Fitting an antibody to a sheet on a DUF6916 protein

How do you hold on to a surface where greasy and polar side chains sit side by side? That is the problem posed by our target, a DUF6916 family protein from Bowmanella denitrificans. The site is a set of strands bordered by loops, and it mixes phenylalanine, valine and proline with serine, glutamine and histidine. Covering it means displacing water from both kinds of group.

The target sequence is: MEKFTYDTLQQAIGKDVQVFEPDSDKQIAELKITKVTRPDKEDEEFESFSVLLLGKEEEHCGQGNYKLKSDAFGEAILFMCPHAVDKYQIVISRKKSE

We begin with this antibody Fv: VH: QVQLQQSGADLVRPGASVKLSCTASGFPIKYWEIHWVKQRPEQGLEWIGRIYLLKGSIKYAPKFQDKATLTADTSSNTAYLQLSSLTSEDTAVYYCGRSFMLDSWGQGTTLTVSS VL: DIVMTQSQKLMSTSVGDRVSITCKASQIVGHFLAWYQQKPGQSPKPLIYLGFFRHTGVPDRFTGSGSGTDFTLTINNVQSDDLADYFCLQVFSGPNTFGAGTKLELK

Computed backbone of the complex, before any changes:
Amino acid sequence: MEKFTYDTLQQAIGKDVQVFEPDSDKQIAELKITKVTRPDKEDEEFESFSVLLLGKEEEHCGQGNYKLKSDAFGEAILFMCPHAVDKYQIVISRKKSE
Amino acid sequence: QVQLQQSGADLVRPGASVKLSCTASGFPIKYWEIHWVKQRPEQGLEWIGRIYLLKGSIKYAPKFQDKATLTADTSSNTAYLQLSSLTSEDTAVYYCGRSFMLDSWGQGTTLTVSS
Amino acid sequence: DIVMTQSQKLMSTSVGDRVSITCKASQIVGHFLAWYQQKPGQSPKPLIYLGFFRHTGVPDRFTGSGSGTDFTLTINNVQSDDLADYFCLQVFSGPNTFGAGTKLELK
């Protein structure tokens, strides 16, 4: 069951996300979901949306794949890109299951 | 303010080497990929490679594997592109850029290799 | 290497028109595609990242669309300030590769 969806994350704005390296159980950062957006024109074959997250400067994560945990979606390994020392984006682009 | 300030134009002879610099302000280069791009009017834009100090990772396009060397210095917040065995084909504008999506570009360095 | 093809090298248009600049990847790149604007004598400026997100400060008359292999940059209500070269970049698979560019000029 895939819980990292547009609808789930829209309801999760303001919730915390714990960040780990993919092969580690040591938490390296904690982020807060601040915004979830998607394109104005929906693609027929692909679901696409973006999640913006806010962190702390002293816990800055570089670009890469991370294990992300939250009560909102459970656990997922996702690519995350910083836009600033404290701001991040995750973009989802996946084929629709219809 | 995120800025990338590149070294000034350079005129060099064939066979020499050159080291171009890209100094970042507004962010620490350790935590971002720094990419390098070559631009020639007739051949367009070519990705040279990138350096990512946090992960200790350097990658080159195959075309530049034996031409370019990427380094960086966190104390000066500066990335470097060294080009060796220069030929007229190396005459170009060279850009540095931040992040895998190149969300910020330096102003470019014009390199002229003249026989 | 993934080849990025911009089939139109030069496009002529008028102020107020709608222009579509295309970019085709030789294989699927998902949404790992960006668009850049370059004016003569200047460095490239980011327009669109990850297929359809506008960079900060980019007017909403610039839109990115497409999926998989076929991507479009659309400029609505073209202004004289939009005279520039436009090129795409894929960052899905190394080496990263650029399209050859499309020059937009006004009639």
């Amino acid at each position: 069951m895939e819980k990292f969806t547009y609808d789930t994350l829209q309801q999760a704005i303001g919730k915390d996300v714990q960040v780990f390296e993919p092969d580690s159980d040591k938490q390296i950062a904690e982020l807060k979901i601040t915004k979830v957006t998607r394109p104005d024109k929906e693609d027929e074959e692909f679901e696409s949306f973006s999640v913006l997250l806010l962190g702390k400067e002293e816990e800055h994560c570089g670009q890469g794949n991370y294990k992300l945990k939250s009560d909102a979606f459970g656990e997922a390994i996702l690519f995350m890109c910083p836009h600033a020392v404290d701001k991040y984006q995750i973009v989802i682009s996946r084929k629709k299951s219809e | 303010q995120v800025q990338l300030q590149q070294s000034g134009a350079d005129l060099v002879r064939p066979g020499a080497s050159v080291k171009l610099s890209c100094t970042a302000s507004g962010f620490p280069i350790k935590y971002w990929e720094i990419h390098w791009v070559k631009q020639r009017p007739e051949q367009g834009l070519e990705w040279i490679g990138r350096i990512y100090l946090l992960k200790g990772s350097i990658k080159y396009a195959p075309k530049f594997q034996d031409k370019a060397t990427l380094t960086a210095d966190t104390s000066s917040n500066t990335a470097y592109l060294q080009l060796s065995s220069l030929t007229s084909e190396d005459t170009a504008v060279y850009y540095c850029g931040r992040s895998f999506m190149l969300d910020s570009w330096g102003q470019g360095t014009t390199l002229t290799v003249s026989s | 290497d993934i080849v990025m093809t911009q089939s139109q090298k030069l496009m002529s248009t008028s102020v107020g028109d709608r222009v579509s600049i295309t970019c085709k990847a030789s294989q699927i790149v998902g949404h790992f595609l960006a668009w850049y604007q370059q004016k003569p004598g200047q460095s490239p400026k980011p327009l669109i990242y990850l297929g359809f997100f506008r960079h900060t400060g980019v007017p909403d008359r610039f839109t990115g669309s497409g999926s998989g292999t076929d991507f479009t940059l659309t400029i609505n209500n073209v202004q004289s300030d939009d005279l520039a070269d436009y090129f795409c970049l894929q960052v899905f698979s190394g080496p990263n590769t650029f399209g050859a560019g499309t020059k937009l000029e006004l009639k």

Every structure here is predicted, and every effect on binding is computed from those structures rather than measured. Binder residues carry HC or LC, for heavy or light chain, and all others belong to the target. Numbering runs sequentially along each chain. Each round is built on, and compared with, the best design so far, which we call the baseline.

Round one is HC Phe100Ala, and the binder ends up with far worse predicted binding. In the baseline, this phenylalanine in CDR-H3 rests against target Gln63, Phe79 and Cys81. Alanine offers that largely nonpolar patch only a methyl group, and the antibody can no longer be placed reliably on the target. The ring looks like an anchor.

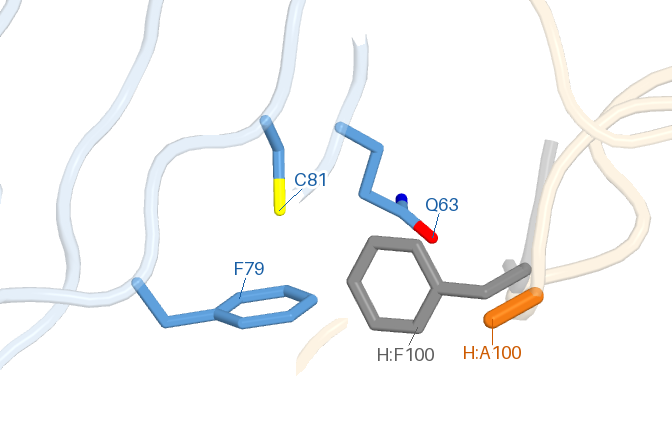
HC Phe100Ala beside target Gln63, Phe79 and Cys81, with the old side chain gray, the new one orange and the target residues blue. Dashes in these pictures mark polar contacts in a single prediction; some don't hold up in repeat predictions, and the text doesn't count them.

In round two, the binder with LC Tyr49Ser is predicted to be comparable to the baseline, which stays. This framework tyrosine lies against target Gln89 and hydrogen bonds to it, whereas serine makes no lasting contact. Elsewhere, LC His31 trades a hydrogen bond with target Ser93 for packing against target Val91. The tyrosine's contact seems to be dispensable in this setting.

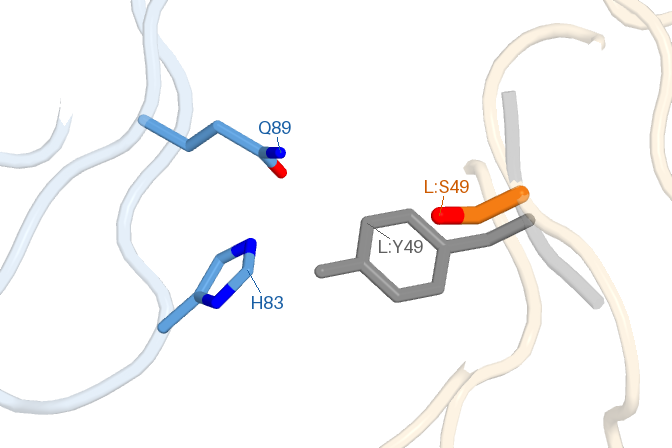
LC Tyr49Ser with target His83 and Gln89.

Given HC Trp32His in round three, we would expect diminished binding. The tryptophan, in CDR-H1, spreads across target Pro82, His83, Ala84 and Val85, while histidine reaches only Pro82. A smaller, more polar ring probably covers this mostly nonpolar stretch less well, and we leave the substitution behind.

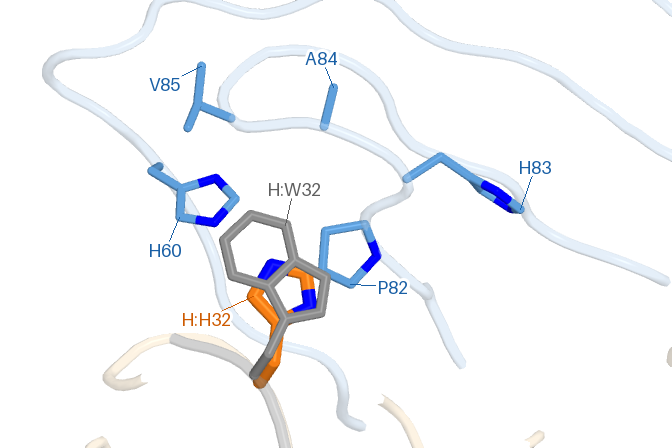
HC Trp32His with target His60 and the stretch from Pro82 to Val85.

Round four grafts HC Tyr52Ile and LC Leu50Ile onto the baseline, which greatly loosens its predicted grip. The tyrosine, in CDR-H2, hydrogen bonds to the backbone of target Gln63, and the leucine, in CDR-L2, touches target Val91. An isoleucine side chain cannot make that bond, and it branches closer to the backbone than leucine. Either change could matter, but the variant has no dependable binding geometry and we cannot separate them. Neither is kept.

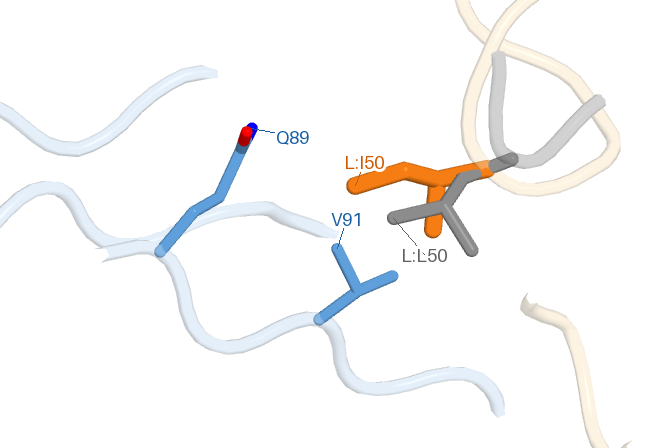
LC Leu50Ile with target Gln89 and Val91.

Swapped into the baseline in round five, HC Pro28Arg and HC Trp32Ser impair predicted binding. The proline, also in CDR-H1, normally meets target Val85, at the end of the stretch that the tryptophan covers. The variant's placement is uncertain, so we cannot read its contacts. Putting a charge and a small hydroxyl group where nonpolar rings sit plausibly costs packing, and we discard the pair.

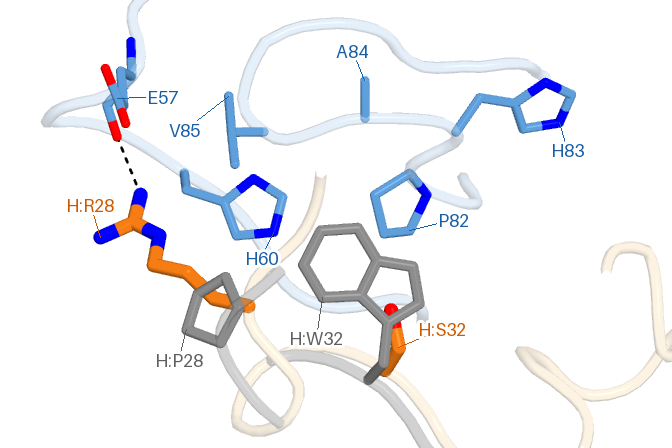
HC Trp32Ser and HC Pro28Arg with target Glu57, His60 and Pro82 to Val85.

In the HC Phe100Val variant of round six, the modelled interaction is greatly weakened. Valine is hydrophobic, yet as with alanine, no trustworthy arrangement of the complex emerges. Together the two results suggest that spanning target Gln63, Phe79 and Cys81 takes the reach or flat face of the ring. Phenylalanine stays.

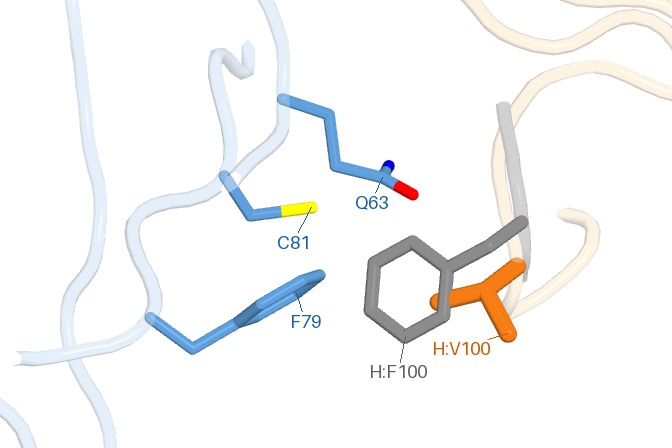
HC Phe100Val with target Gln63, Phe79 and Cys81.

As for round seven, HC Tyr31Gln with HC Glu33Thr, the binder is predicted to bind far worse. In the baseline's CDR-H1, the tyrosine leans on target His60, and the glutamate both touches and hydrogen bonds to target Gln63. The substitutions remove a ring and shorten a hydrogen bonding partner at once, and the prediction no longer settles on a clear complex. We cannot divide the blame, and we keep neither.

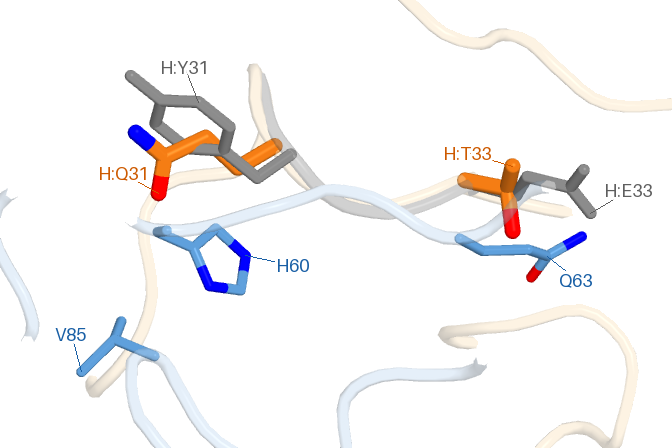
HC Tyr31Gln and HC Glu33Thr, laid onto the earlier design's pose, with target His60, Gln63 and Val85.

Round eight gives us a binder with HC Tyr52Pro, a weaker predicted hit than the baseline. The hydrogen bond to the backbone of target Gln63 goes, and proline finds no consistent partner. HC Lys55 gains a bond to the backbone of target Asn65, apparently too little to compensate. Proline may also constrain the loop, and the baseline keeps its tyrosine.

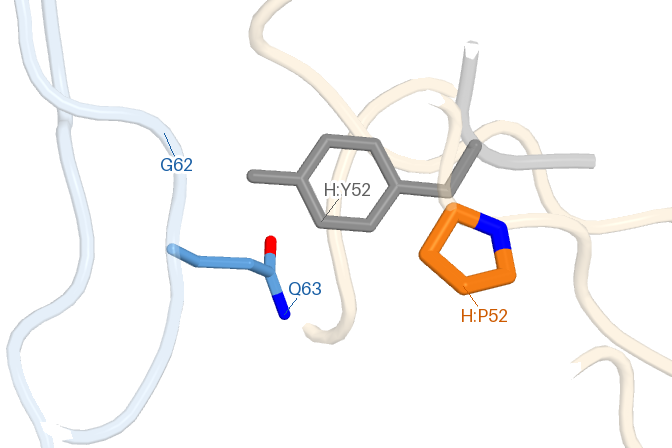
HC Tyr52Pro with target Gly62 and Gln63.

Given LC Phe53Asn in round nine, the expected binding is improved. This CDR-L2 phenylalanine lies over target Ser50 and Val91, whereas asparagine hydrogen bonds to target Ser50 and Gln89. An amide can both donate and accept, which probably suits these polar neighbors better. Target Val91 stays covered, now by LC Phe52 and LC His31. The former also reaches target Phe49, while the latter loses its bond to target Ser93. This becomes our baseline.

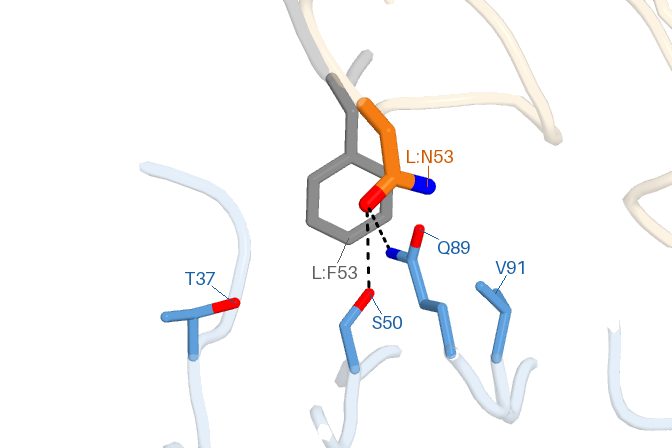
LC Phe53Asn with target Thr37, Ser50, Gln89 and Val91.

Grafting HC Tyr31Val onto that baseline in round ten sharply loosens its computed grip. Here the tyrosine touches target His60 and Val85, and valine retains only His60. Next door, HC Trp32 also loses its contact with target Val85, along with a hydrogen bond that it makes to the target Pro82 backbone in this baseline. The tyrosine may therefore help position its neighbor, and we retain it.

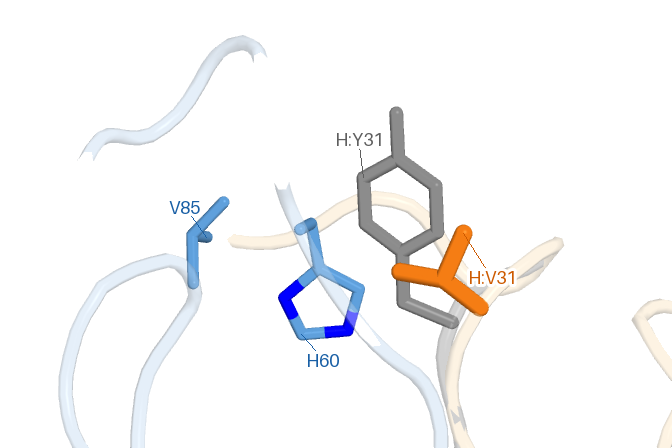
HC Tyr31Val with target His60 and Val85.

Swapped in together in round eleven, HC Trp32Phe and LC Val91Met boost predicted binding. Phenylalanine gives up the bond to the target Pro82 backbone and the contact with Val85, but still covers Pro82 and Ala84 and adds His83. HC Arg98 gains a hydrogen bond to the backbone of that histidine. Unlike histidine at HC position 32, phenylalanine preserves a nonpolar face, which may explain why it fits. LC position 91, in CDR-L3, has no persistent target contact before or after, though it could act indirectly. The credit belongs to the pair, and both go forward.

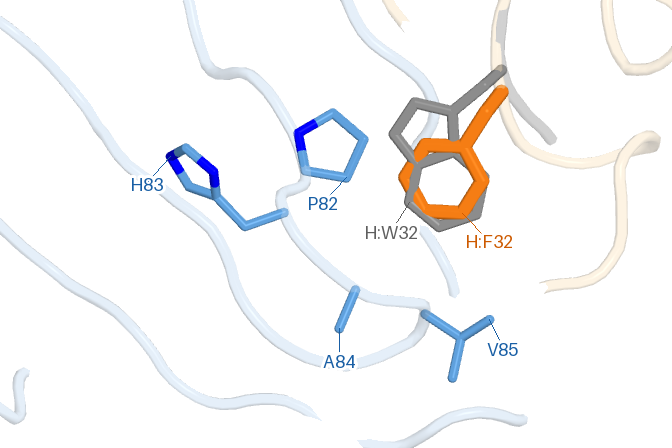
HC Trp32Phe with target Pro82, His83, Ala84 and Val85.

In the LC Phe52Trp variant of round twelve, the predicted interaction is strengthened. This CDR-L2 phenylalanine already contacts target Pro39, Ser48, Phe49 and Val91. The broader indole keeps all of these and extends to target Arg38 and Ser50. LC Asn53 loses its hydrogen bond to target Ser50, but the added coverage seems to outweigh that. Tryptophan joins the baseline.

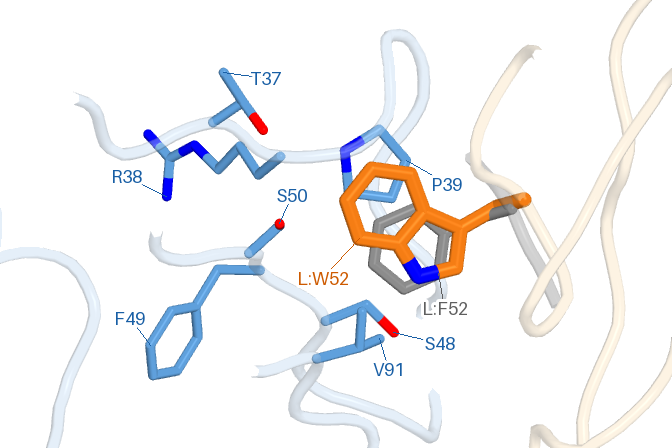
LC Phe52Trp with target Arg38, Pro39, Ser48, Phe49, Ser50 and Val91.

As for HC Lys55Leu with LC Tyr49Ser, in round thirteen, predicted binding ends up worse. The CDR-H2 lysine lies against target Gly62, while leucine only grazes target Gln63. Serine forfeits the tyrosine's packing with target His83 and Gln89 and its bond to Gln89. Since that substitution is roughly neutral in round two, we might suspect the leucine, but the baseline has changed and the question stays open. Both are dropped.

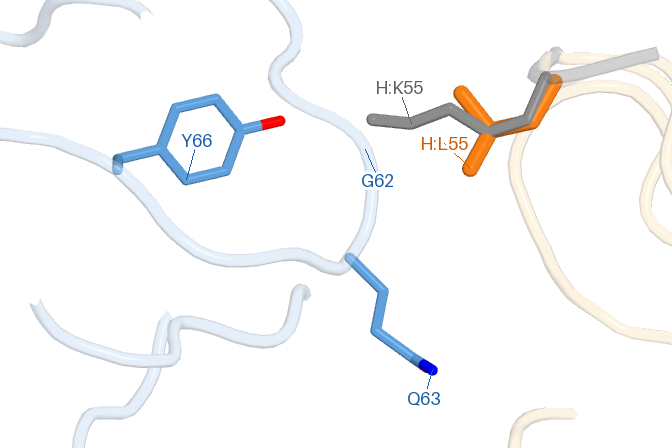
HC Lys55Leu with target Gly62, Gln63 and Tyr66.

In round fourteen, the binder with HC Leu54Val is predicted to be weaker than the baseline. This CDR-H2 leucine just brushes target His60 and Gly62, and valine loses even that, which hardly explains the result alone. HC Glu33 and HC Tyr52 gain packing against target Gln63 and Gly62, respectively. However, LC Ser67 loses a hydrogen bond to target Ser93, and LC Asp60 comes near the like charge of target Asp40. A shift across the interface may be responsible, and leucine stays.

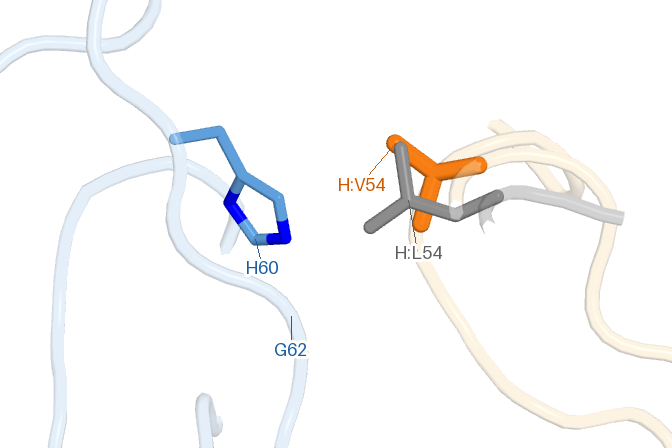
HC Leu54Val with target His60 and Gly62.

Given HC Pro28Ser and LC Gly94Leu in round fifteen, we would expect essentially unaltered binding. Serine lets go of the proline's contact with target Val85, while HC Glu33 gains packing against target Gln63. LC position 94, in CDR-L3, has no regular partner on the target as either residue. The proline's contact appears minor, unless the changes offset each other, and the baseline stands.

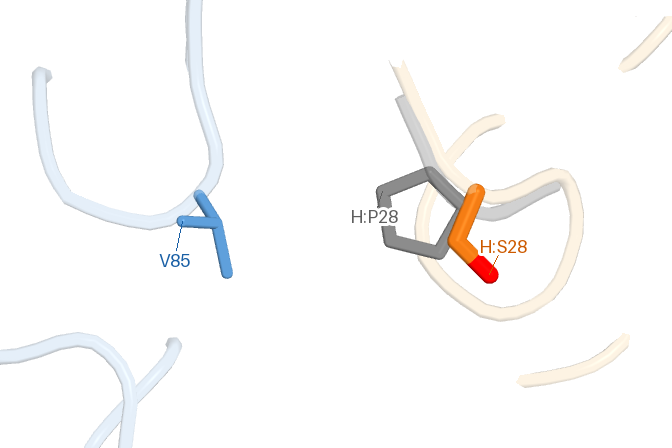
HC Pro28Ser with target Val85.

The best design overall is thus the one from round twelve, carrying HC Trp32Phe, LC Phe52Trp, LC Phe53Asn and LC Val91Met. It is predicted to bind far better than the starting antibody, with a confidently modelled interface.

Its sequence is: VH: QVQLQQSGADLVRPGASVKLSCTASGFPIKYFEIHWVKQRPEQGLEWIGRIYLLKGSIKYAPKFQDKATLTADTSSNTAYLQLSSLTSEDTAVYYCGRSFMLDSWGQGTTLTVSS VL: DIVMTQSQKLMSTSVGDRVSITCKASQIVGHFLAWYQQKPGQSPKPLIYLGWNRHTGVPDRFTGSGSGTDFTLTINNVQSDDLADYFCLQMFSGPNTFGAGTKLELK

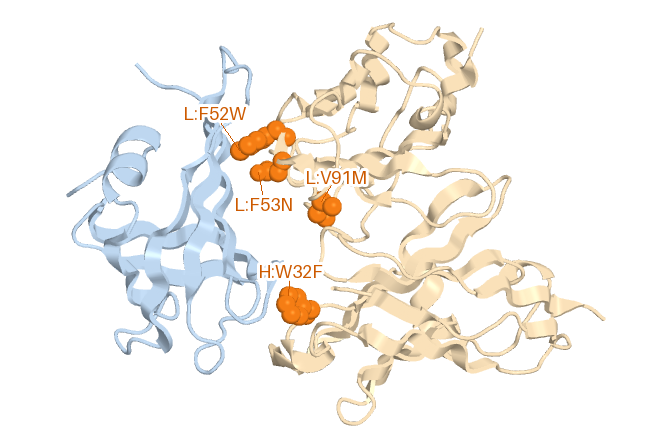
The whole final complex, with the target pale blue, the binder pale orange and the side chains that differ from the start as orange spheres.

So what does this target want? On the heavy chain, the predictions favor aromatic rings: HC Phe100 against target Gln63, Phe79 and Cys81, HC Tyr31 against target His60, and a nonpolar ring at HC position 32 over target Pro82 to Ala84. They also favor keeping hydrogen bonding partners for target Gln63, namely HC Tyr52 and perhaps HC Glu33, which is never tested alone. On the light chain, they favor a broad tryptophan at LC position 52, across target Pro39 and the neighboring strands, beside a small amide at LC position 53 that bonds to target Gln89.

The predictions argue against trading the heavy chain rings for small, branched or more polar side chains, and against trimming HC Leu54, however light its contact looks. HC Pro28 and LC Tyr49 seem more forgiving, at least in some settings. Overall, they favor broad rings where there is surface to cover, and a polar side chain where the target offers a hydrogen bond.